Researcher: How does a small helical binder cover a surface where oily side chains sit among charged ones, with an exposed strand edge alongside? The target is a type II toxin-antitoxin system RelE/ParE family toxin from Rhizobium.

Target sequence: MKLRYTQRAAHELDEISLYFLDHNPRAGEDFFAALDLLFSHLKIMPALGRSTKVANVRVLVVPRYPYRIFYLAEANTISILSVFHTARDPGTAPAD

Starting binder: MKFLEEFLKAVESIDPKNPKEQKQAIRELFRAFVADAIDNLSDVSLAAKMLIYLMKEFRKLRKKQKKGGITKEDLKKFAEIFEKIFEKLLEEER

Folding the sequences together gives this model.
Amino acid sequence: MKLRYTQRAAHELDEISLYFLDHNPRAGEDFFAALDLLFSHLKIMPALGRSTKVANVRVLVVPRYPYRIFYLAEANTISILSVFHTARDPGTAPAD
Amino acid sequence: MKFLEEFLKAVESIDPKNPKEQKQAIRELFRAFVADAIDNLSDVSLAAKMLIYLMKEFRKLRKKQKKGGITKEDLKKFAEIFEKIFEKLLEEER
Repeated sequence: MKLRYTQRAAHELDEISLYFLDHNPRAGEDFFAALDLLFSHLKIMPALGRSTKVANVRVLVVPRYPYRIFYLAEANTISILSVFHTARDPGTAPAD
Repeated sequence: MKFLEEFLKAVESIDPKNPKEQKQAIRELFRAFVADAIDNLSDVSLAAKMLIYLMKEFRKLRKKQKKGGITKEDLKKFAEIFEKIFEKLLEEER
């Protein structure tokens, strides 16, 4: 089972890394360790995440961090589509 | 490596007494290494391992920068360590 990621997920990981470097590098170490563990579980159990409204796309919650991982599970490949911060999207913009 | 040469050129223009410029150089080096890992490690699990290590090493670099600043040699050493680890992770993908 191969674990890949999209350009969107790559961009998101880059932004997340820089955020933690600026604000809390120790938490960044812990966050990416949590991702590594989740990815090892996905390799063994591709159906680990919850189904979504989009066909073949599943979602996992990163324990203790406000992030979700959206991924596509295929026969021999898992593609990480997005690593998304849950608190940044829902109505946090005061002026739209 | 290519990113080391690009980074060292950027660092040469930084005032060694300016903490904001040093902080920005560290951020740019970090971003370059993250981008290199993501672009060249096709297994996201291995990319996560590299990001763990990068975060740890750059935390040390930031701490030194706050205490009295960093030198070009400090940055060179960090870049060399990252290249060594990066090569090991690429071999694991084989």

Modeller: It has to bury the oily groups while leaving partners for the polar ones. Here the binder's second and third helices lie against the target's helices, and the loop between them meets the strand carrying target Leu3 and Tyr5. Every structure and binding outcome here is a prediction from a scored model of the interface, not a measurement.

Researcher: Round one edits the binder's arginine 27 to tyrosine, aspartate 43 to glycine and leucine 51 to isoleucine. What happens?

Modeller: Predicted affinity is much lower, so the start remains the running best. Tyr27 trades a salt bridge with target Asp22 for a hydrogen bond, and Gly43 loses the bridge to target Lys43. Binder Ile38, Leu41 and Val44 also lose their backbone hydrogen bonds to the strand. A floppier loop could explain that, but no edit is isolated.

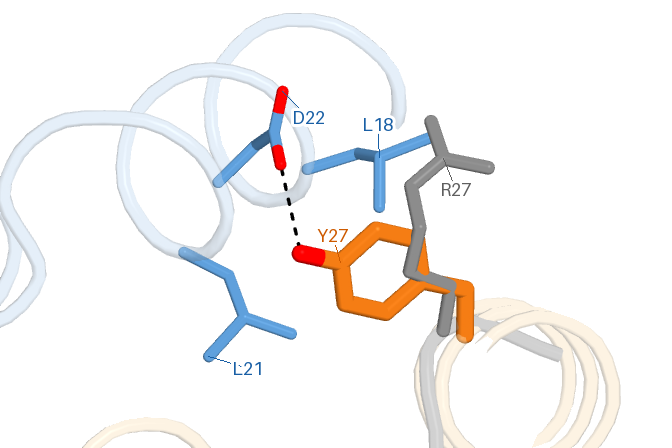
Arginine 27 to tyrosine near target Leu18, Leu21 and Asp22, with the old side chain gray, the new one orange and target residues blue. Only one of the repeated predictions is pictured each time, with dashes for its possible hydrogen bonds; a bond that most other predictions lack is treated as absent in the text.

Researcher: What about leucine 41 to tyrosine, in the loop?

Modeller: It is predicted to bind more weakly and is dropped. Leu41 makes a backbone hydrogen bond to target Tyr5, whereas Tyr41 has no lasting contact. The ring probably shifts the loop, showing how a side chain can cost a bond it doesn't itself make.

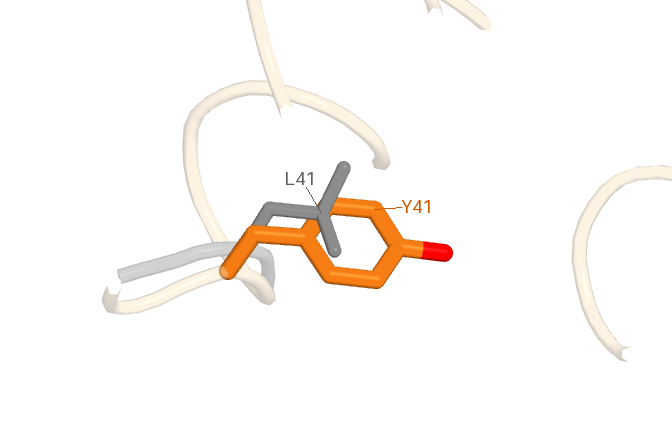
Leucine 41 to tyrosine, with no target residue near enough to draw.

Researcher: And serine 45 to glutamine, early in the third helix?

Modeller: Predicted affinity is higher, and this becomes the running best. Serine only grazes the target. Glutamine reaches far enough to hydrogen-bond with target Asp36, Ser40 and Lys43, and rests against Phe39. An amide both donates and accepts hydrogen bonds, which likely suits this patch of mixed charge.

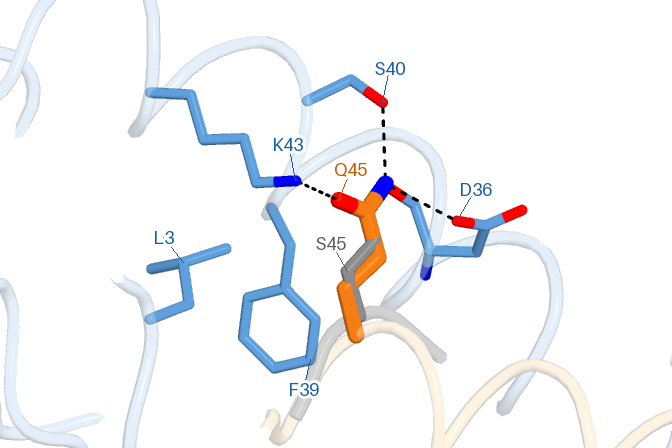
Serine 45 to glutamine among target Asp36, Phe39, Ser40 and Lys43.

Researcher: How does methionine 55 to glutamine fare?

Modeller: It is predicted to be neutral, so methionine stays. Glutamine gives up target Phe20 and Pro25, keeps Gly28, Glu29 and Phe32, and hydrogen-bonds to the Ser17 backbone. The polar gain may offset the lost packing.

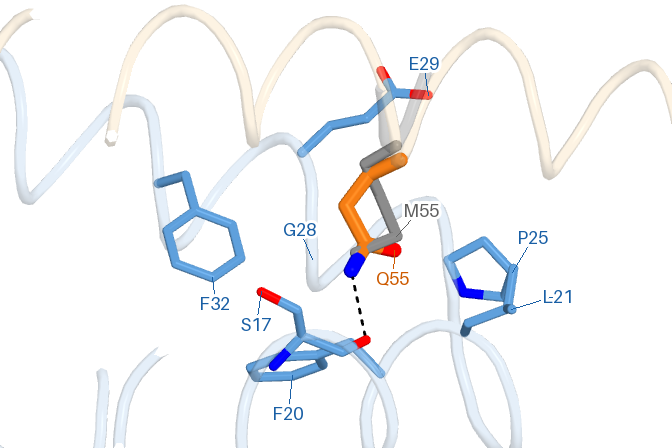
Methionine 55 to glutamine beside target Ser17, Phe20, Pro25 and Phe32.

Researcher: Alanine 48 to valine, in the same helix?

Modeller: Predicted affinity is about the same, and alanine is kept. Valine extends the contact from target Phe39 to Phe32, Leu35 and Asp36, but binder Val34 and Met55 lose touch with target Ser17 and Phe20, respectively. Added contact in one place needn't be a net gain.

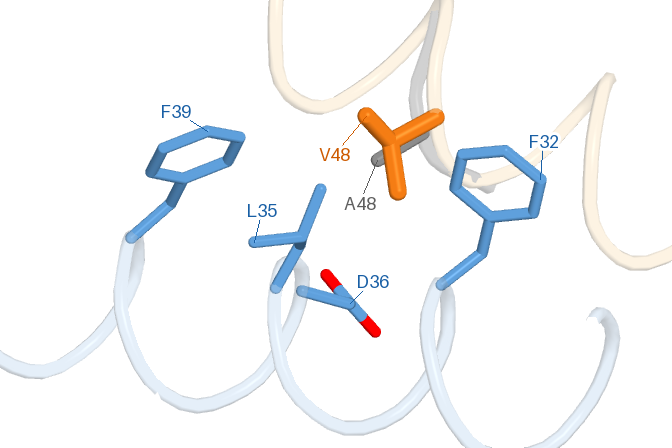
Alanine 48 to valine beside target Phe32, Leu35, Asp36 and Phe39.

Researcher: Take valine 44 to isoleucine, leucine 51 to isoleucine and methionine 55 to glutamine together.

Modeller: The modelled interaction hardly changes, and neither does the running best. Ile44 keeps the backbone bond to target Leu3 and reaches Leu13, Ile51 still meets Phe32, and Gln55 again bonds to Ser17. Isoleucine seems tolerable at 51, which points suspicion toward the other edits in round one.

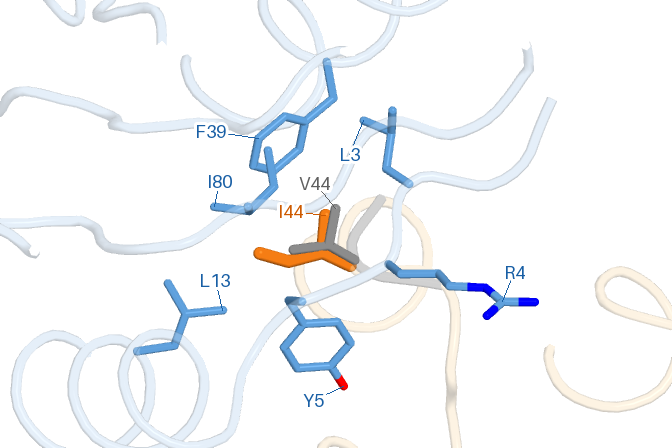
Valine 44 to isoleucine near target Leu3, Tyr5, Leu13, Phe39 and Ile80.

Researcher: What of serine 42 to tyrosine, aspartate 43 to tyrosine and leucine 51 to arginine?

Modeller: That set is far inferior by the score and is discarded. The model cannot place the binder reliably, so there are no new contacts to read. Two rings enter a loop that skims the strand, and a charge replaces the leucine against target Phe32. Either change could be disruptive.

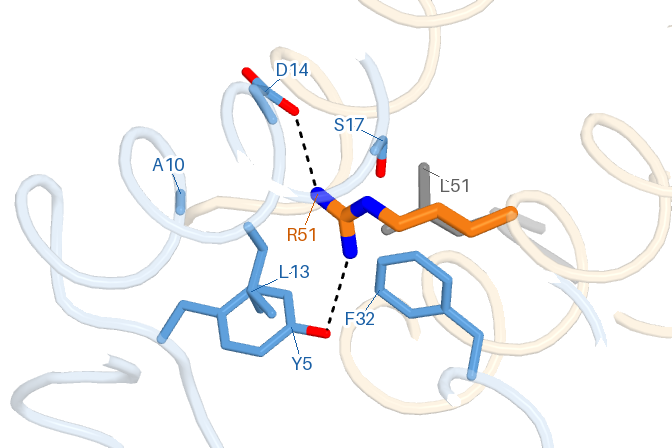
Leucine 51 to arginine with target Leu13, Asp14, Ser17 and Phe32.

Researcher: Serine 42 to methionine, leucine 51 to lysine and methionine 55 to isoleucine?

Modeller: These are predicted to bind much more weakly, and none is kept. Lys51 forms a salt bridge with target Asp14 while still touching Phe32, and Met42 only brushes the strand. Ile55 loses target Ser17 and Phe20, and binder Ile38 loses its bond to Tyr5. The new bridge may not repay burying a charge, though the blame could be shared.

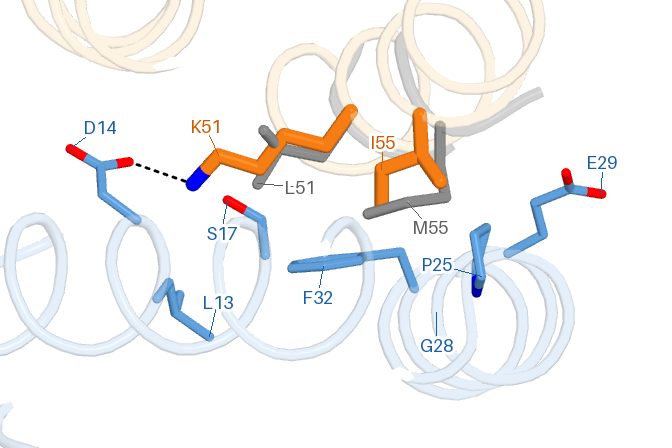
Methionine 55 to isoleucine and leucine 51 to lysine near target Asp14, Ser17 and Phe32.

Researcher: How about alanine 48 to phenylalanine, isoleucine 52 to valine and arginine 59 to valine?

Modeller: The modelled interaction gets weaker, so the running best stands. Phe48 reaches target Leu13, Phe32, Leu35 and Asp36, Val52 keeps the old contacts, and Val59 loses the salt bridge to Glu29. Binder Arg27 and Phe30 also lose some packing, so the ring may be wedging the helices away from the target.

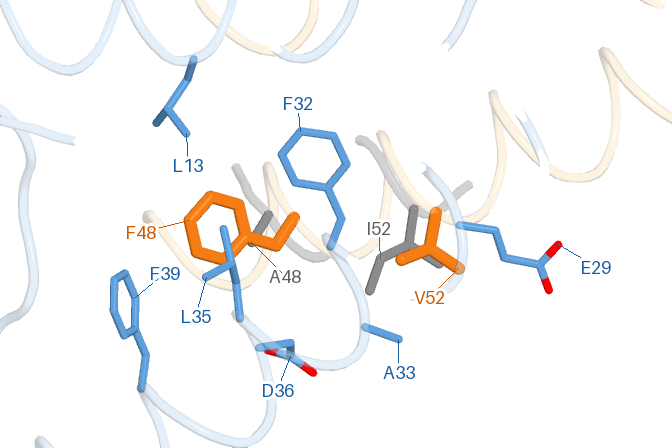
Alanine 48 to phenylalanine and isoleucine 52 to valine near target Leu13, Phe32, Ala33 and Phe39.

Researcher: Methionine 55 to leucine, phenylalanine 58 to methionine and arginine 59 to serine?

Modeller: Together they are predicted to be neutral and aren't adopted. Leu55 covers less of the target than methionine, and Met58 keeps the contact with target Leu21. Ser59 loses the bridge to target Glu29, but also removes a positive charge beside Arg26. Those effects may cancel.

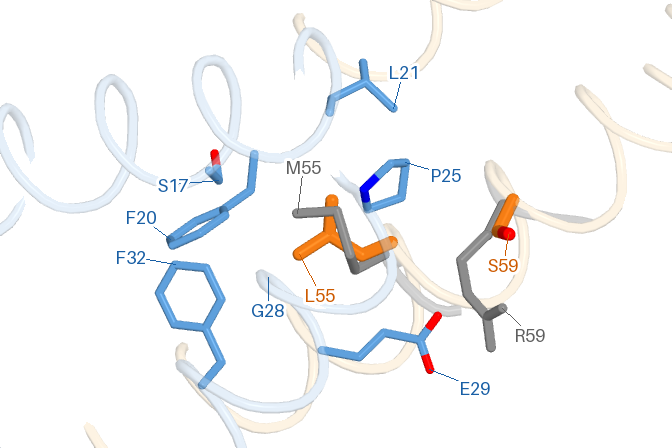
Methionine 55 to leucine and arginine 59 to serine near target Leu21, Pro25, Glu29 and Phe32.

Researcher: What does valine 44 to tryptophan do?

Modeller: Predicted affinity is lower, and valine stays. Tryptophan keeps the backbone bond to target Leu3 and adds Leu13 and Val83, while binder Lys49 loses its bridge to Asp36. That bridge also vanishes in neutral round six, so it is a poor explanation. The ring may simply be too bulky.

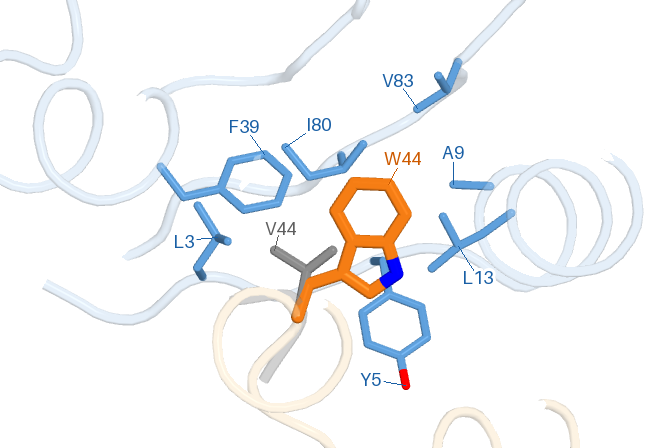
Valine 44 to tryptophan among target Leu3, Tyr5, Leu13, Phe39, Ile80 and Val83.

Researcher: And isoleucine 38 to glutamate, methionine 55 to asparagine and arginine 59 to leucine?

Modeller: They are predicted to be strongly deleterious and are set aside. Ile38 lies against target Tyr5, Ala10 and Asp14 and bonds to Tyr5 through its backbone. Glu38 holds none of this, perhaps repelled by Asp14. Asn55 scarcely reaches the target, and Leu59 retains only Pro25, so several areas loosen at once.

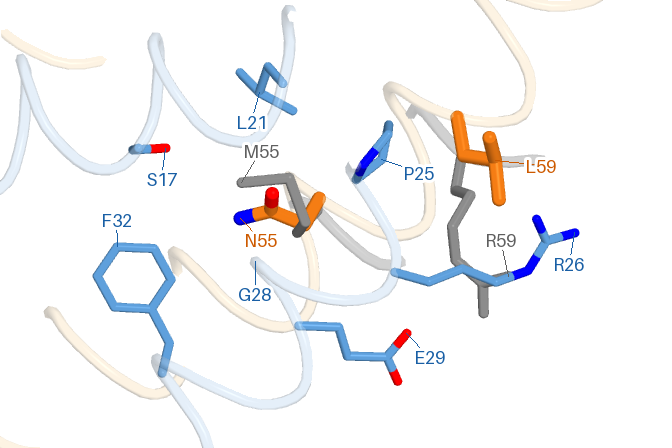
Methionine 55 to asparagine and arginine 59 to leucine near target Ser17, Pro25, Glu29 and Phe32.

Researcher: Valine 44 to alanine, isoleucine 52 to leucine and arginine 62 to leucine?

Modeller: This design is predicted to bind more tightly and becomes the running best. Ala44 lets go of target Arg4 and Ile80 but keeps the backbone bond to Leu3. Leu52 adds target Glu29 to Phe32 and Ala33, and Leu62 settles against Leu21, where arginine has no persistent contact by this stage. Closer seating and extra hydrophobic cover are both plausible, and the credit can't be divided.

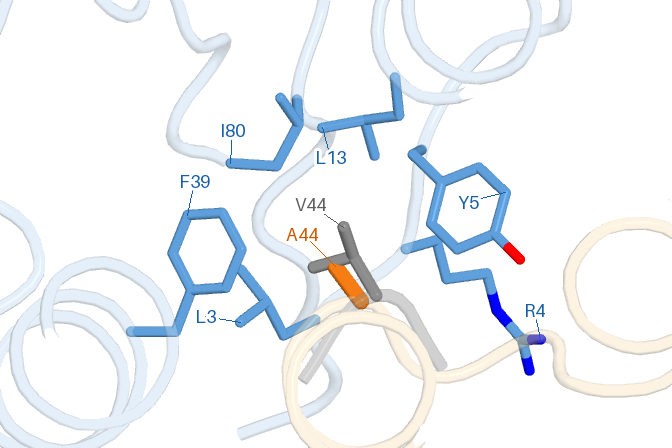
Valine 44 to alanine near target Leu3, Arg4, Tyr5, Phe39 and Ile80.

Researcher: What about phenylalanine 30 to histidine, in the second helix?

Modeller: Predicted affinity is essentially unchanged, so phenylalanine remains. Histidine touches the same target residues, Ser17, Leu18 and Leu21, and adds a hydrogen bond to Ser17. That bond may just cover the cost of taking a polar ring out of water.

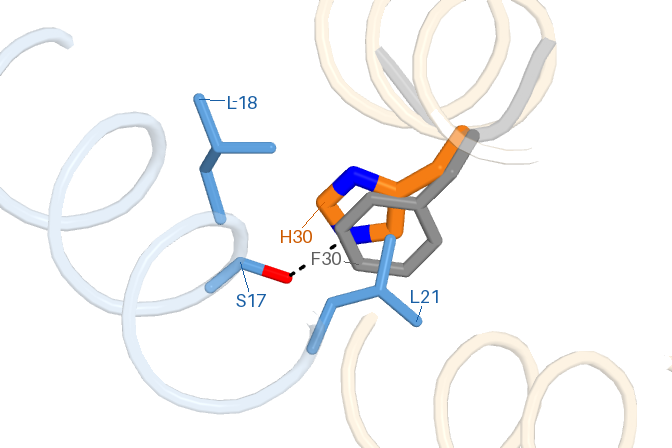
Phenylalanine 30 to histidine beside target Ser17, Leu18 and Leu21.

Researcher: Arginine 31 to valine, serine 42 to tyrosine and alanine 48 to leucine?

Modeller: The combination is inferior by the score and isn't carried forward. Val31 still touches target Leu18, Tyr42 gains a backbone bond to Arg4, and Leu48 adds Phe32. However, binder Ile38 and Leu41 lose their bonds to target Tyr5, even as Ala44 gains one. Bulk at 42 or 48 may shift the loop along the strand.

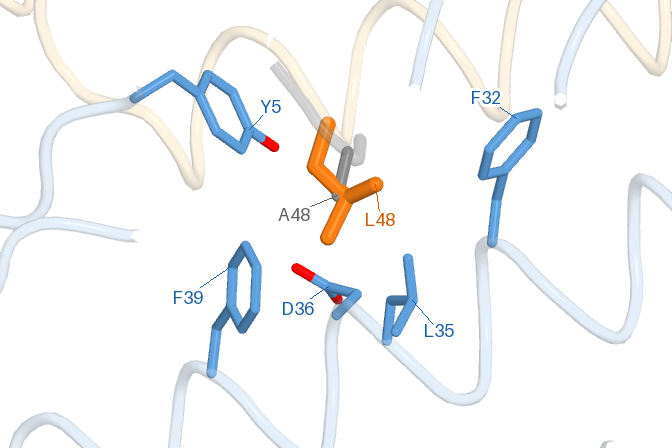
Alanine 48 to leucine near target Phe32, Leu35, Asp36 and Phe39.

Researcher: Leucine 29 to glycine, phenylalanine 30 to histidine and methionine 55 to glutamine?

Modeller: The modelled interaction is about as strong as before, and the running best holds. Position 29 has no regular target contact either way. His30 and Gln55 both hydrogen-bond to target Ser17, but Gln55 gives up Phe20, Leu21 and Pro25. Again, polar contacts seem to replace packing without improving on it.

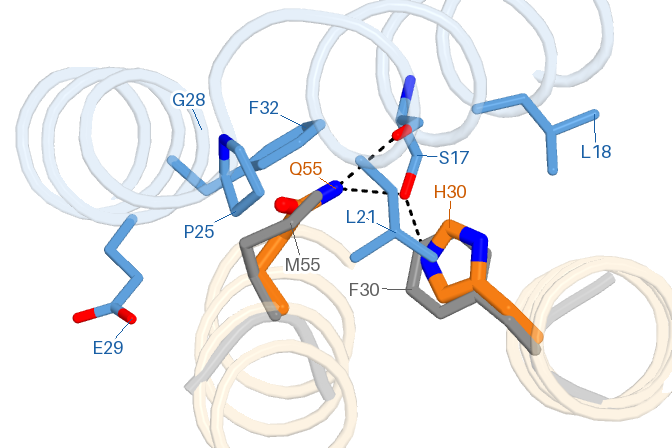
Methionine 55 to glutamine and phenylalanine 30 to histidine around target Ser17, Leu18, Leu21 and Phe32.

Researcher: Leucine 29 to glycine, alanine 37 to glycine and alanine 47 to leucine?

Modeller: These are predicted to be beneficial, and all join the running best. Gly29 makes no lasting contact, Gly37 only skims target Tyr5, and Leu47 lies against Tyr5 as alanine does. Binder Ser42 gains target Arg4, while small contacts go elsewhere. Leucine might cover the tyrosine ring better, but the contacts don't really explain the gain.

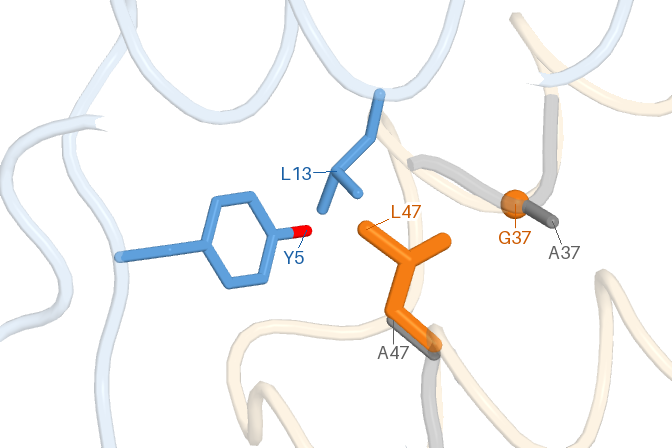
Alanine 47 to leucine and alanine 37 to glycine near target Tyr5 and Leu13.

Researcher: And lysine 49 to tyrosine?

Modeller: Predicted affinity is far lower, so lysine stays. Lys49 lies against target Asp36, and with tyrosine no trustworthy binding arrangement emerges. A flexible, positive side chain presumably suits that acidic spot better than a rigid ring, even without a persistent salt bridge.

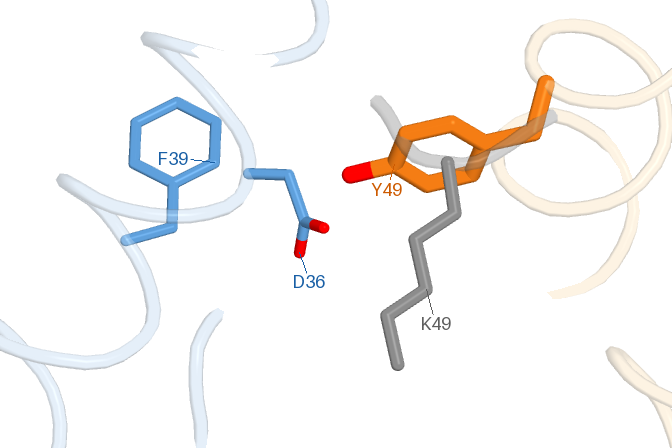
Lysine 49 to tyrosine, overlaid on the earlier design's pose, near target Asp36 and Phe39.

Researcher: Which design comes out best overall?

Modeller: The one from round seventeen, carrying Gly29, Gly37, Ala44, Gln45, Leu47, Leu52 and Leu62. It is predicted to bind much more tightly than the start, with a confidently modelled interface.

Final binder: MKFLEEFLKAVESIDPKNPKEQKQAIREGFRAFVADGIDNLSDAQLLAKMLLYLMKEFRKLLKKQKKGGITKEDLKKFAEIFEKIFEKLLEEER

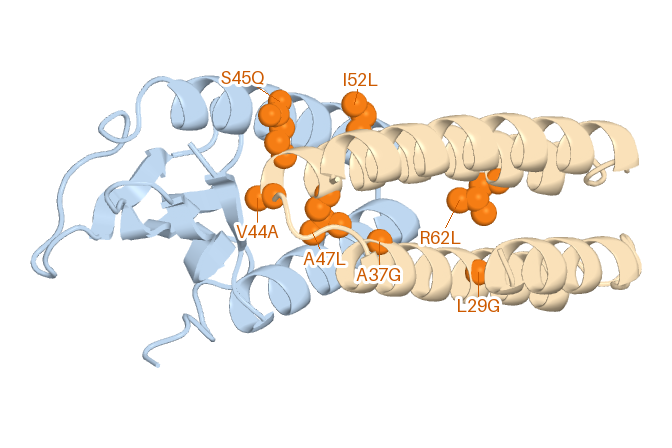
The final complex, with the target pale blue, the binder pale orange and side chains that differ from the start as orange spheres.

Researcher: So what does this target want from a binder?

Modeller: The predictions favor preserving the backbone hydrogen bonds from binder positions 38, 41 and 44 to target Tyr5 and Leu3, with small side chains at 44 and 48. They favor glutamine at 45, the only gain traced to a single edit, and lysine at 49, both facing target Asp36. Hydrophobic side chains suit 38 and 47 against target Tyr5, 51 and 52 against Phe32, and 30 and 62 against Leu21, though that evidence comes largely from combined edits. Position 55 takes methionine or glutamine about equally, and histidine can serve at 30.

They disfavor aromatic rings at 41, 44 and 49. Less certainly, they argue against bulk at 42 and 48, charge at 38 and 51, and replacing Arg27 or Asp43, which pair with target Asp22 and Lys43. They favor side chains that fit the available space and leave the loop seated on the strand.